Mutating a helical minibinder against an HMA domain

A binder at this site has to cover exposed proline and phenylalanine rings while also accommodating the serine hydroxyls, backbone groups and charges around them. Burying a ring is usually favorable, but burying a polar group costs energy unless a new partner replaces the lost water. The target is an HMA domain-containing protein from Alphaproteobacteria, and the binder is a three-helix miniprotein of 63 residues. Every structure and binding outcome here is computed rather than measured.

Target sequence: MSALFAAPAFAAEQVVRLEVGGLTCPSCSFIVGNSLKSVESVVIEDFAEGEDPSEGLYTVRFDDEVTSTDALIAAVEENGYPAALLEDPVSGEGS

Starting binder sequence: PSKKDIIIAEIRRIIRYLLRNGSPRLRMIARDALNVIETGDLNEVEAKAFFYNFVRVVERELQ

Folding the sequences together gives this model.
């Protein structure tokens, strides 16, 4: 743990991009967003169009000491929306 | 007006157009969309996501 300006990064915060499908209704992106926000520590930082018209990309920040990417996926899938973590990444660290 | 307010106003304009001029399916899509923006308390990111999703759903129905 560095004492410099890297100290804020010592929080177990991660940012990932989650690809979510089945966005075929007007309320679908809202339902998915609420599912994600129901998971502890989760903040949705951005949304972008997926490569398929029925898909969206959610950029999600969370505390990985209390939440995992599996929890994000499970919450979304519990509401009927297929979800996958984008493997490209930020991942010098654990892809 | 905030960026969220601008996005929501545009969504409302499209909804009103579809309710007045759309097919039965487009009017159902518009009513679903209206319910979300009236009850969902969307923040800016959510409004952006909803706008993109709504437009793509409408466009697919028009094909």

In the starting model, the binder's second helix and the following loop cover target Pro26, Ser27 and Phe30. Its third helix runs from the target strand carrying Asp46 and Phe47 to the loop around target Cys25. All mutations below are in the binder.

The first variant is Asn53Gln, in the third helix. Asn53 hydrogen-bonds to the backbone of target Leu23 and Ser29 and to the Ser29 side chain. The variant is predicted to bind more weakly, so the starting design stays. The model cannot place this binder reliably. Glutamine keeps the amide but adds a methylene, which probably pushes it past its closely spaced partners.

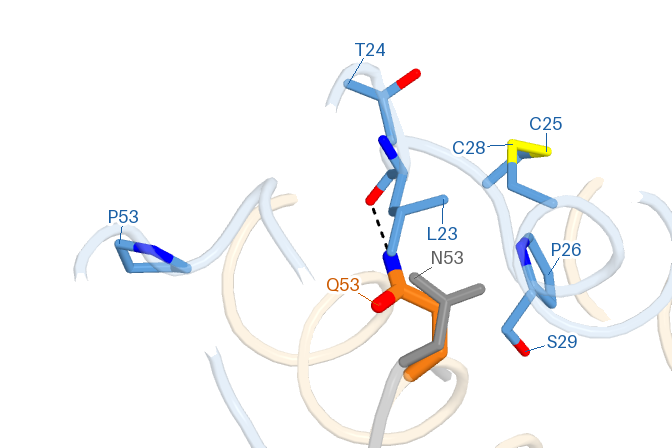
Asn53Gln near target Leu23, Cys25 and Ser29, with the old side chain in gray, the new one in orange and target residues in blue. Throughout, dashed lines are the polar contacts of just the one model drawn; the text follows the consensus of the predictions, so the two can differ.

Asp32Glu lengthens an acidic side chain in the second helix that rests against target Pro26. Predicted affinity is far higher, and this becomes the best design so far. Glu32 keeps the proline contact and reaches target Ser27, hydrogen-bonding to both its backbone and its hydroxyl. The extra reach likely lets the carboxylate cap the start of the target helix, where backbone NH groups lack partners. Nearby, binder Asn53 trades its bond to the target Ser29 hydroxyl for bonds to the backbone of Cys25 and Pro26.

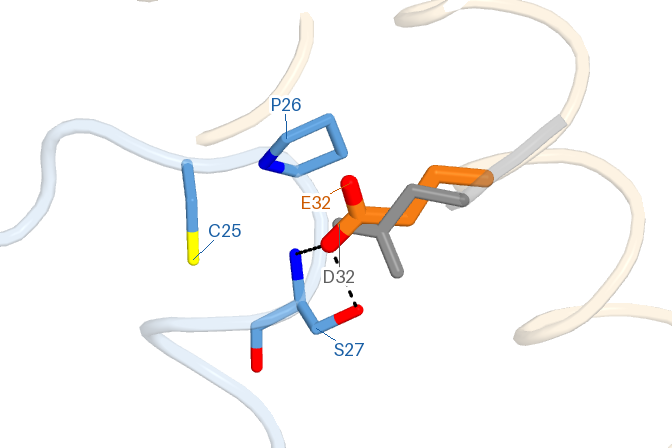
Asp32Glu beside target Cys25, Pro26 and Ser27.

The next variant combines Gly40Phe, Val45Ile and Ala49Tyr. Loop residue Gly40 only grazes target Phe30; in the third helix, Val45 lies along target Ile44, Glu45 and Asp46, and Ala49 meets target Phe47. Predicted affinity is about the same, and the mutations are not kept. Phe40 now contacts target Phe30, Ile45 loses target Asp46, and Tyr49 spreads across a patch including target Phe30, Phe47 and Tyr58. The added contact brings no net benefit, perhaps because gains and losses cancel.

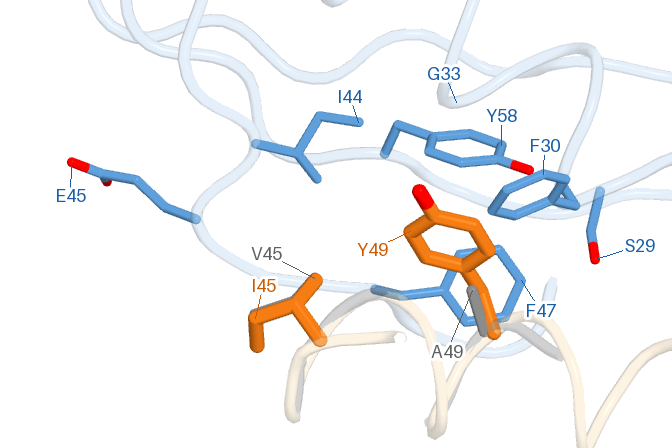
Ala49Tyr and Val45Ile with target Ser29, Phe30, Ile44, Glu45, Phe47 and Tyr58.

Ile29Met and Gly40Ala come together. Ile29, in the second helix, touches target Pro26, while Gly40 hardly reaches target Phe30. The modelled interface improves, and both mutations are carried forward. Met29 stays on the proline, and Ala40 sets its methyl against the phenylalanine ring. Better coverage of that ring or a more adaptable fit around the proline could be responsible, but the two are not tested separately.

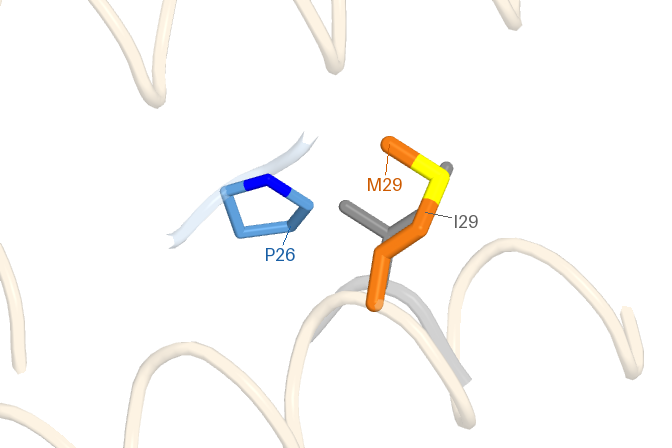
Ile29Met next to target Pro26.

Val36Leu, Val45Asp and Ala49Ser alter three small nonpolar residues. Val36, in the second helix, sits against target Ser27 and Phe30, and Val45 lies on the target strand. Ala49 touches target Phe47 and hydrogen-bonds through its backbone to target Ser29. This variant is predicted to bind far worse and is dropped. No dependable bound arrangement emerges. An aspartate beside target Glu45 and Asp46 plausibly causes repulsion, though crowding by leucine or the polarity of serine may contribute.

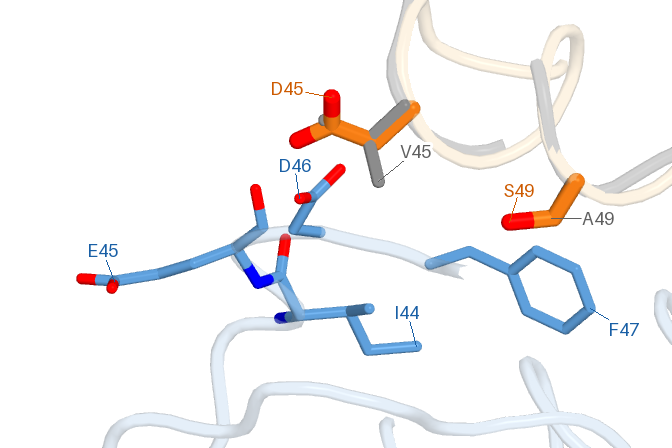
Val45Asp and Ala49Ser, laid onto the earlier design's pose, with target Ile44, Glu45, Asp46 and Phe47.

Glu32Gln is paired with Glu46Asp. Glu32 holds the backbone and hydroxyl of target Ser27, and Glu46, in the third helix, forms a salt bridge with target Lys37. Predicted affinity is much lower, so both glutamates stay. Asp46 preserves the salt bridge, whereas Gln32 loses target Ser27 and only touches Pro26. This points to position 32, where a neutral amide is probably a poorer hydrogen-bond acceptor than the carboxylate.

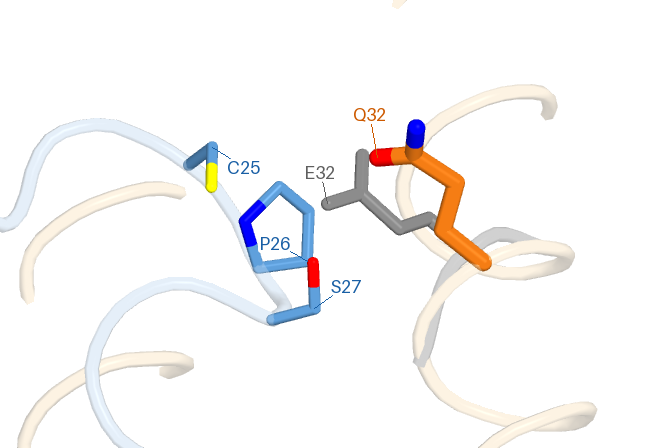
Glu32Gln with target Cys25, Pro26 and Ser27.

Another variant carries Glu32Asp, Asn53Ser and Arg56Glu. Glu32 bonds to target Ser27, Asn53 bonds to the backbone of target Cys25 and Pro26, and Arg56, in the third helix, leans on target Glu49 and Pro53. The modelled interface deteriorates sharply, and the variant is set aside. Its position on the target is too uncertain to assign contacts. Shortening two hydrogen-bonding side chains likely leaves their partners out of reach, and Glu56 adds negative charge near an acidic target loop.

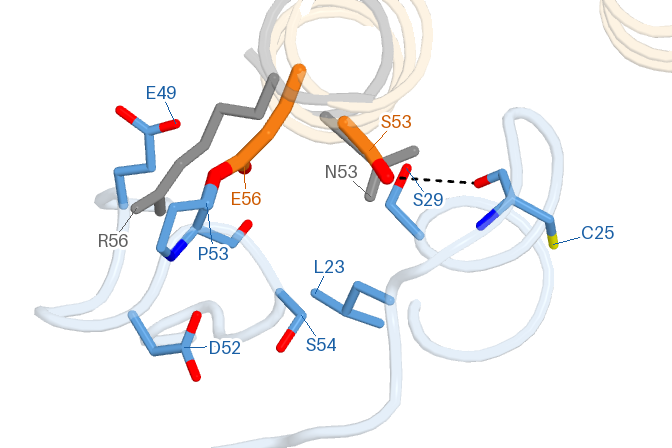
Arg56Glu and Asn53Ser with target Leu23, Cys25, Ser29, Glu49, Asp52 and Pro53.

Val36Asn, tried alone, puts an amide where valine contacts target Ser27 and Phe30. The binder is predicted to bind far more weakly, and Val36 is retained. Asn36 gains a hydrogen bond to target Ser27 but leaves Phe30, and binder Asn53 loses its bond to the target Pro26 backbone. Nonpolar cover for the ring appears to be worth more here than an additional hydrogen bond.

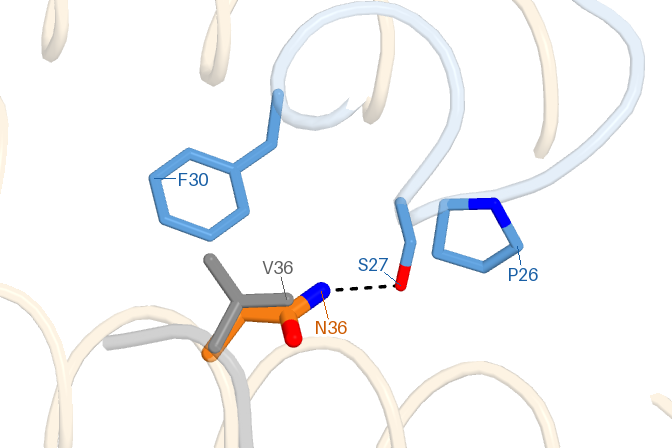
Val36Asn among target Pro26, Ser27 and Phe30.

Arg56Thr and Val57Ser change neighbors late in the third helix. Arg56 contacts target Glu49 and Pro53, and Val57 covers target Thr24, Cys25 and Pro26. Predicted affinity falls a long way, and neither is kept. Thr56 retains only target Pro53, while Ser57 scarcely reaches the loop that valine covered. Losing that nonpolar contact is a likely cause, although threonine may also make the helix less stable.

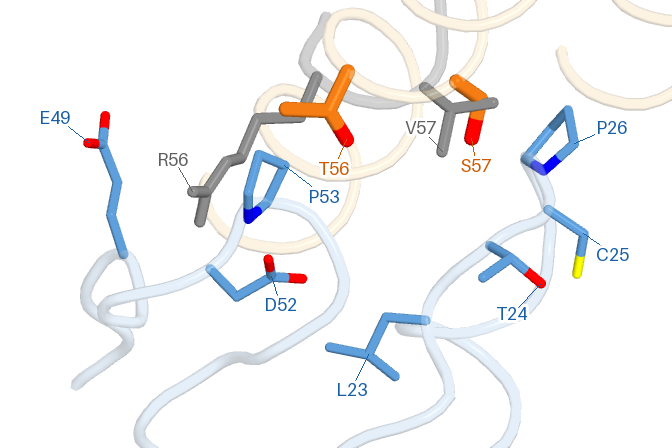
Val57Ser and Arg56Thr with target Thr24, Cys25, Pro26, Glu49 and Pro53.

Ile6Leu changes a first-helix residue with no persistent target contact. The variant is predicted to bind about as well as the best design so far, which stays in place. Leu6 also makes no lasting contact, and the swap between similar hydrophobic residues presumably leaves the binding face undisturbed.

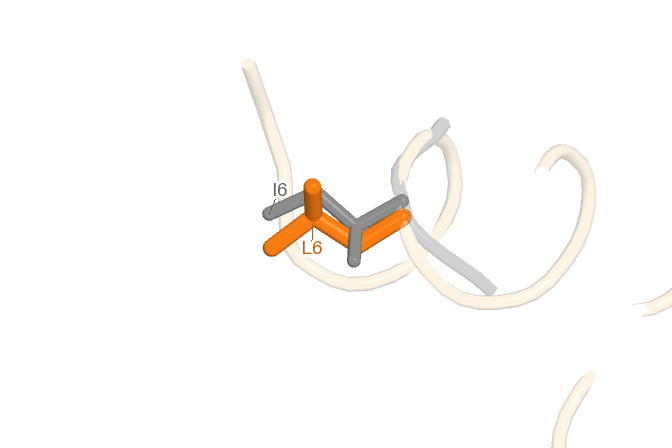
Ile6Leu, with no target residue close enough to be drawn.

Ala49Gly removes the methyl that touches target Phe47, and the accompanying Arg56Asn shortens the side chain lying on target Glu49 and Pro53. Predicted affinity is essentially unchanged, and the pair is not adopted. Gly49 loses the ring contact but keeps its backbone bond to target Ser29. Asn56 still touches target Pro53 and hydrogen-bonds to its backbone. Either the original side chains contribute little, or the new bond offsets their loss.

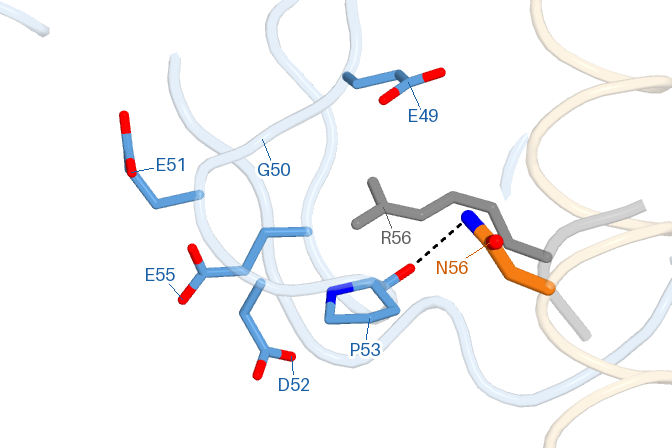
Arg56Asn beside the target loop containing Glu49, Asp52, Pro53 and Glu55.

Ala49Met and Asn53Phe enlarge two residues a helical turn apart. Ala49 meets target Ser29 and Phe47, and Asn53 bonds to the backbone of target Cys25 and Pro26. The result is predicted to bind much worse and is discarded. Met49 contacts target Phe47 and Tyr58, and Phe53 contacts target Leu23, Ser29, Glu55 and Gly56. Both positions lose their hydrogen bonds, however, and binder Lys48 loses its salt bridge to target Asp46. The bulk probably displaces the helix and covers polar groups without satisfying them.

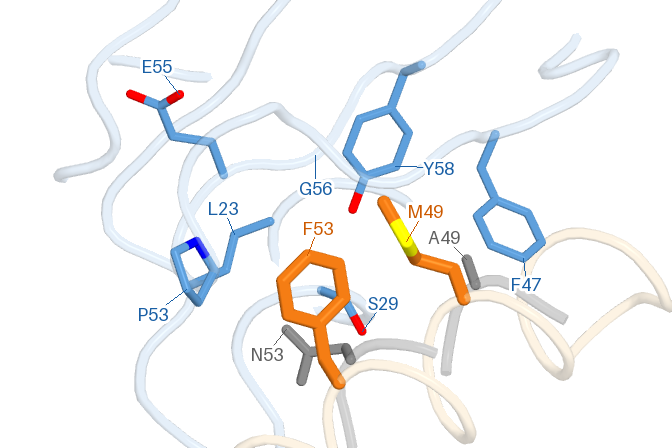
Asn53Phe and Ala49Met with target Leu23, Ser29, Phe47, Glu55 and Tyr58.

Asn35Ser alters a second-helix residue that has no regular partner on the target. Predicted affinity holds level, and the best design so far is unchanged. Ser35 finds no partner either, which suggests that this position has little direct role.

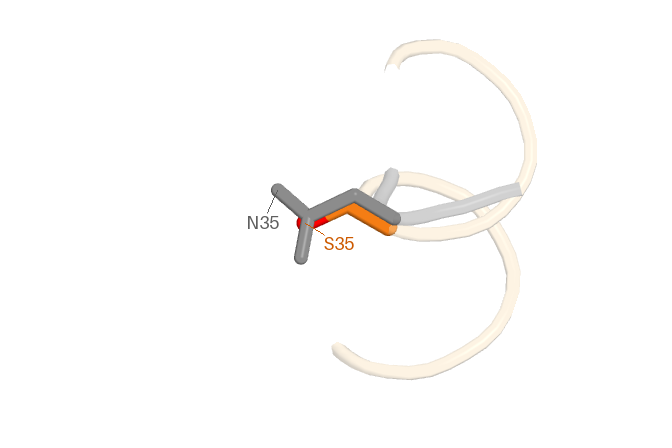
Asn35Ser, with no target residue within drawing distance.

Val45Leu and Arg56Val act near opposite ends of the third helix's contact surface. Val45 rests on target Ile44, Glu45 and Asp46, and Arg56 on target Glu49 and Pro53. This variant is predicted to bind more weakly and is not carried forward. Leu45 extends to target Phe47, while Val56 keeps only target Pro53. Valine lacks the polar end of arginine or asparagine and may suit that acidic loop less well, but a poorer fit of leucine is also possible.

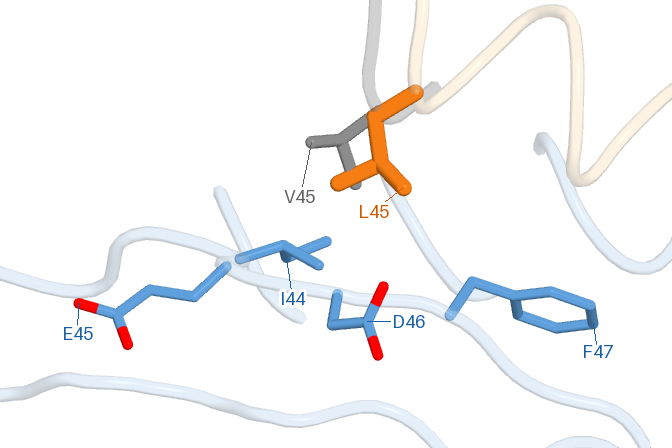
Val45Leu along target Ile44, Glu45, Asp46 and Phe47.

Glu46Asp now appears alone, shortening the partner of target Lys37. Predicted affinity stays about the same, and Glu46 remains. Aspartate makes the same salt bridge, probably because the flexible lysine can adjust. The large predicted loss with Glu32Gln and Glu46Asp together is therefore best attributed to Glu32Gln.

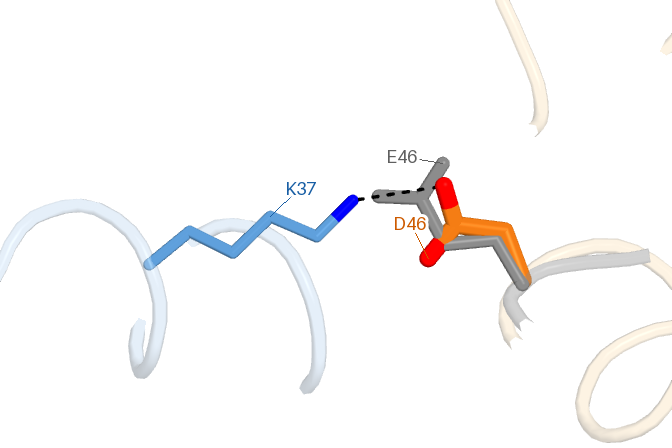
Glu46Asp opposite target Lys37.

Lys3Arg, Asn35Ser and Phe51His change one residue in each helix, none in sustained contact with the target. The variant is predicted to bind more tightly and becomes the best design so far, with all three kept. The new side chains make no lasting target contacts either. Binder Asn53 gains bonds to the backbone and hydroxyl of target Ser29 and gives up the one to Pro26. That shift also occurs with Val45Leu and Arg56Val, so the contacts do not explain the gain.

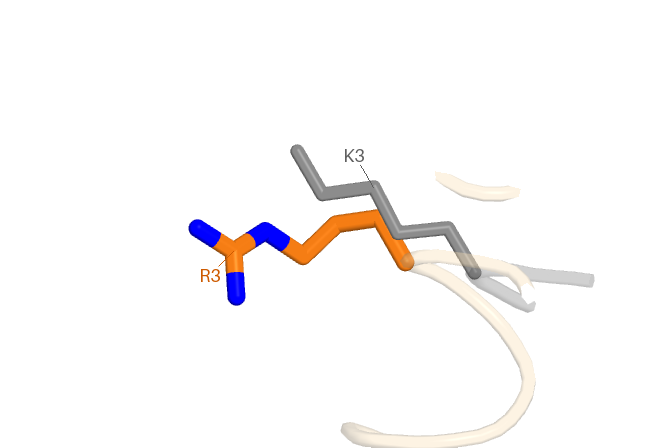
Lys3Arg, with no target residue near enough to show.

Ala33Val, Lys48Tyr and Phe54Tyr are tried together. Ala33, in the second helix, only brushes target Pro26, and Phe54, in the third, lies against it. Lys48 forms a salt bridge with target Asp46 and bonds to the backbone of target Phe47. The modelled interface deteriorates greatly, and the mutations are rejected. Val33 and Tyr54 both contact the proline, while Tyr48 rests on target Phe47 without either polar interaction. Losing those interactions is a plausible cause, though crowding around the proline cannot be excluded.

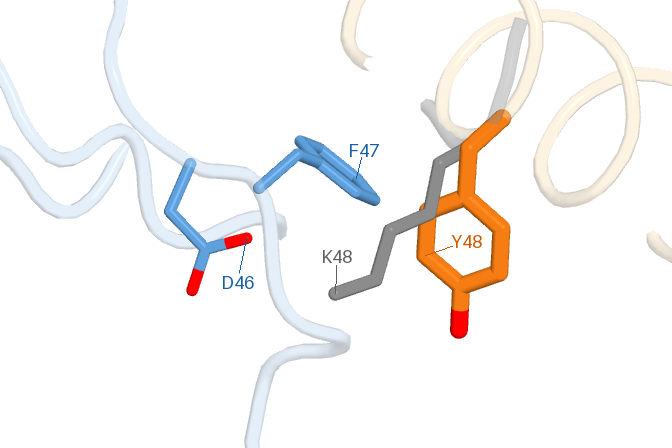
Lys48Tyr with target Asp46 and Phe47.

The best design overall carries Lys3Arg, Ile29Met, Asp32Glu, Asn35Ser, Gly40Ala and Phe51His. It is predicted to bind far better than the starting design, and its interface is modelled with confidence.

Final binder sequence: PSRKDIIIAEIRRIIRYLLRNGSPRLRMMAREALSVIETADLNEVEAKAFHYNFVRVVERELQ

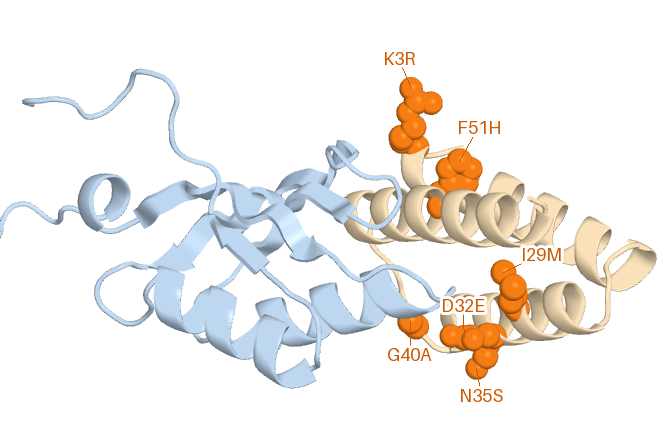
The whole final complex, with the target in pale blue, the binder in pale orange and side chains that differ from the start as orange spheres.

The predictions favor a binder with precisely sized polar groups around the start of the target helix. The clearest case is glutamate at binder position 32, which reaches target Ser27 where aspartate seems too short and glutamine lacks the charge. Asparagine is favored at position 53, bonding to target Ser29 and the preceding loop backbone. Every variant that replaces it has lower predicted affinity, though only glutamine is tested alone.

Around these groups, the models favor nonpolar cover. Binder Met29, Phe54 and Val57 surround target Pro26, binder Val36, Ala40 and Leu42 cover target Phe30, and binder Val45, Ala49 and Tyr52 lie along the target strand. Complementary charges complete the surface, with an acid of either length at binder position 46 for target Lys37 and a lysine at 48 for target Asp46. Binder positions 49 and 56 accept some variation, at least in combination with other changes.

The predictions argue against a polar replacement for binder Val36. With less certainty, because the mutations come in groups, they also disfavor serine at 57, acids at 45 or 56 facing the target's own acids, and aromatic rings in place of the polar contacts at 48 and 53. Touching more of this target does not by itself raise predicted affinity.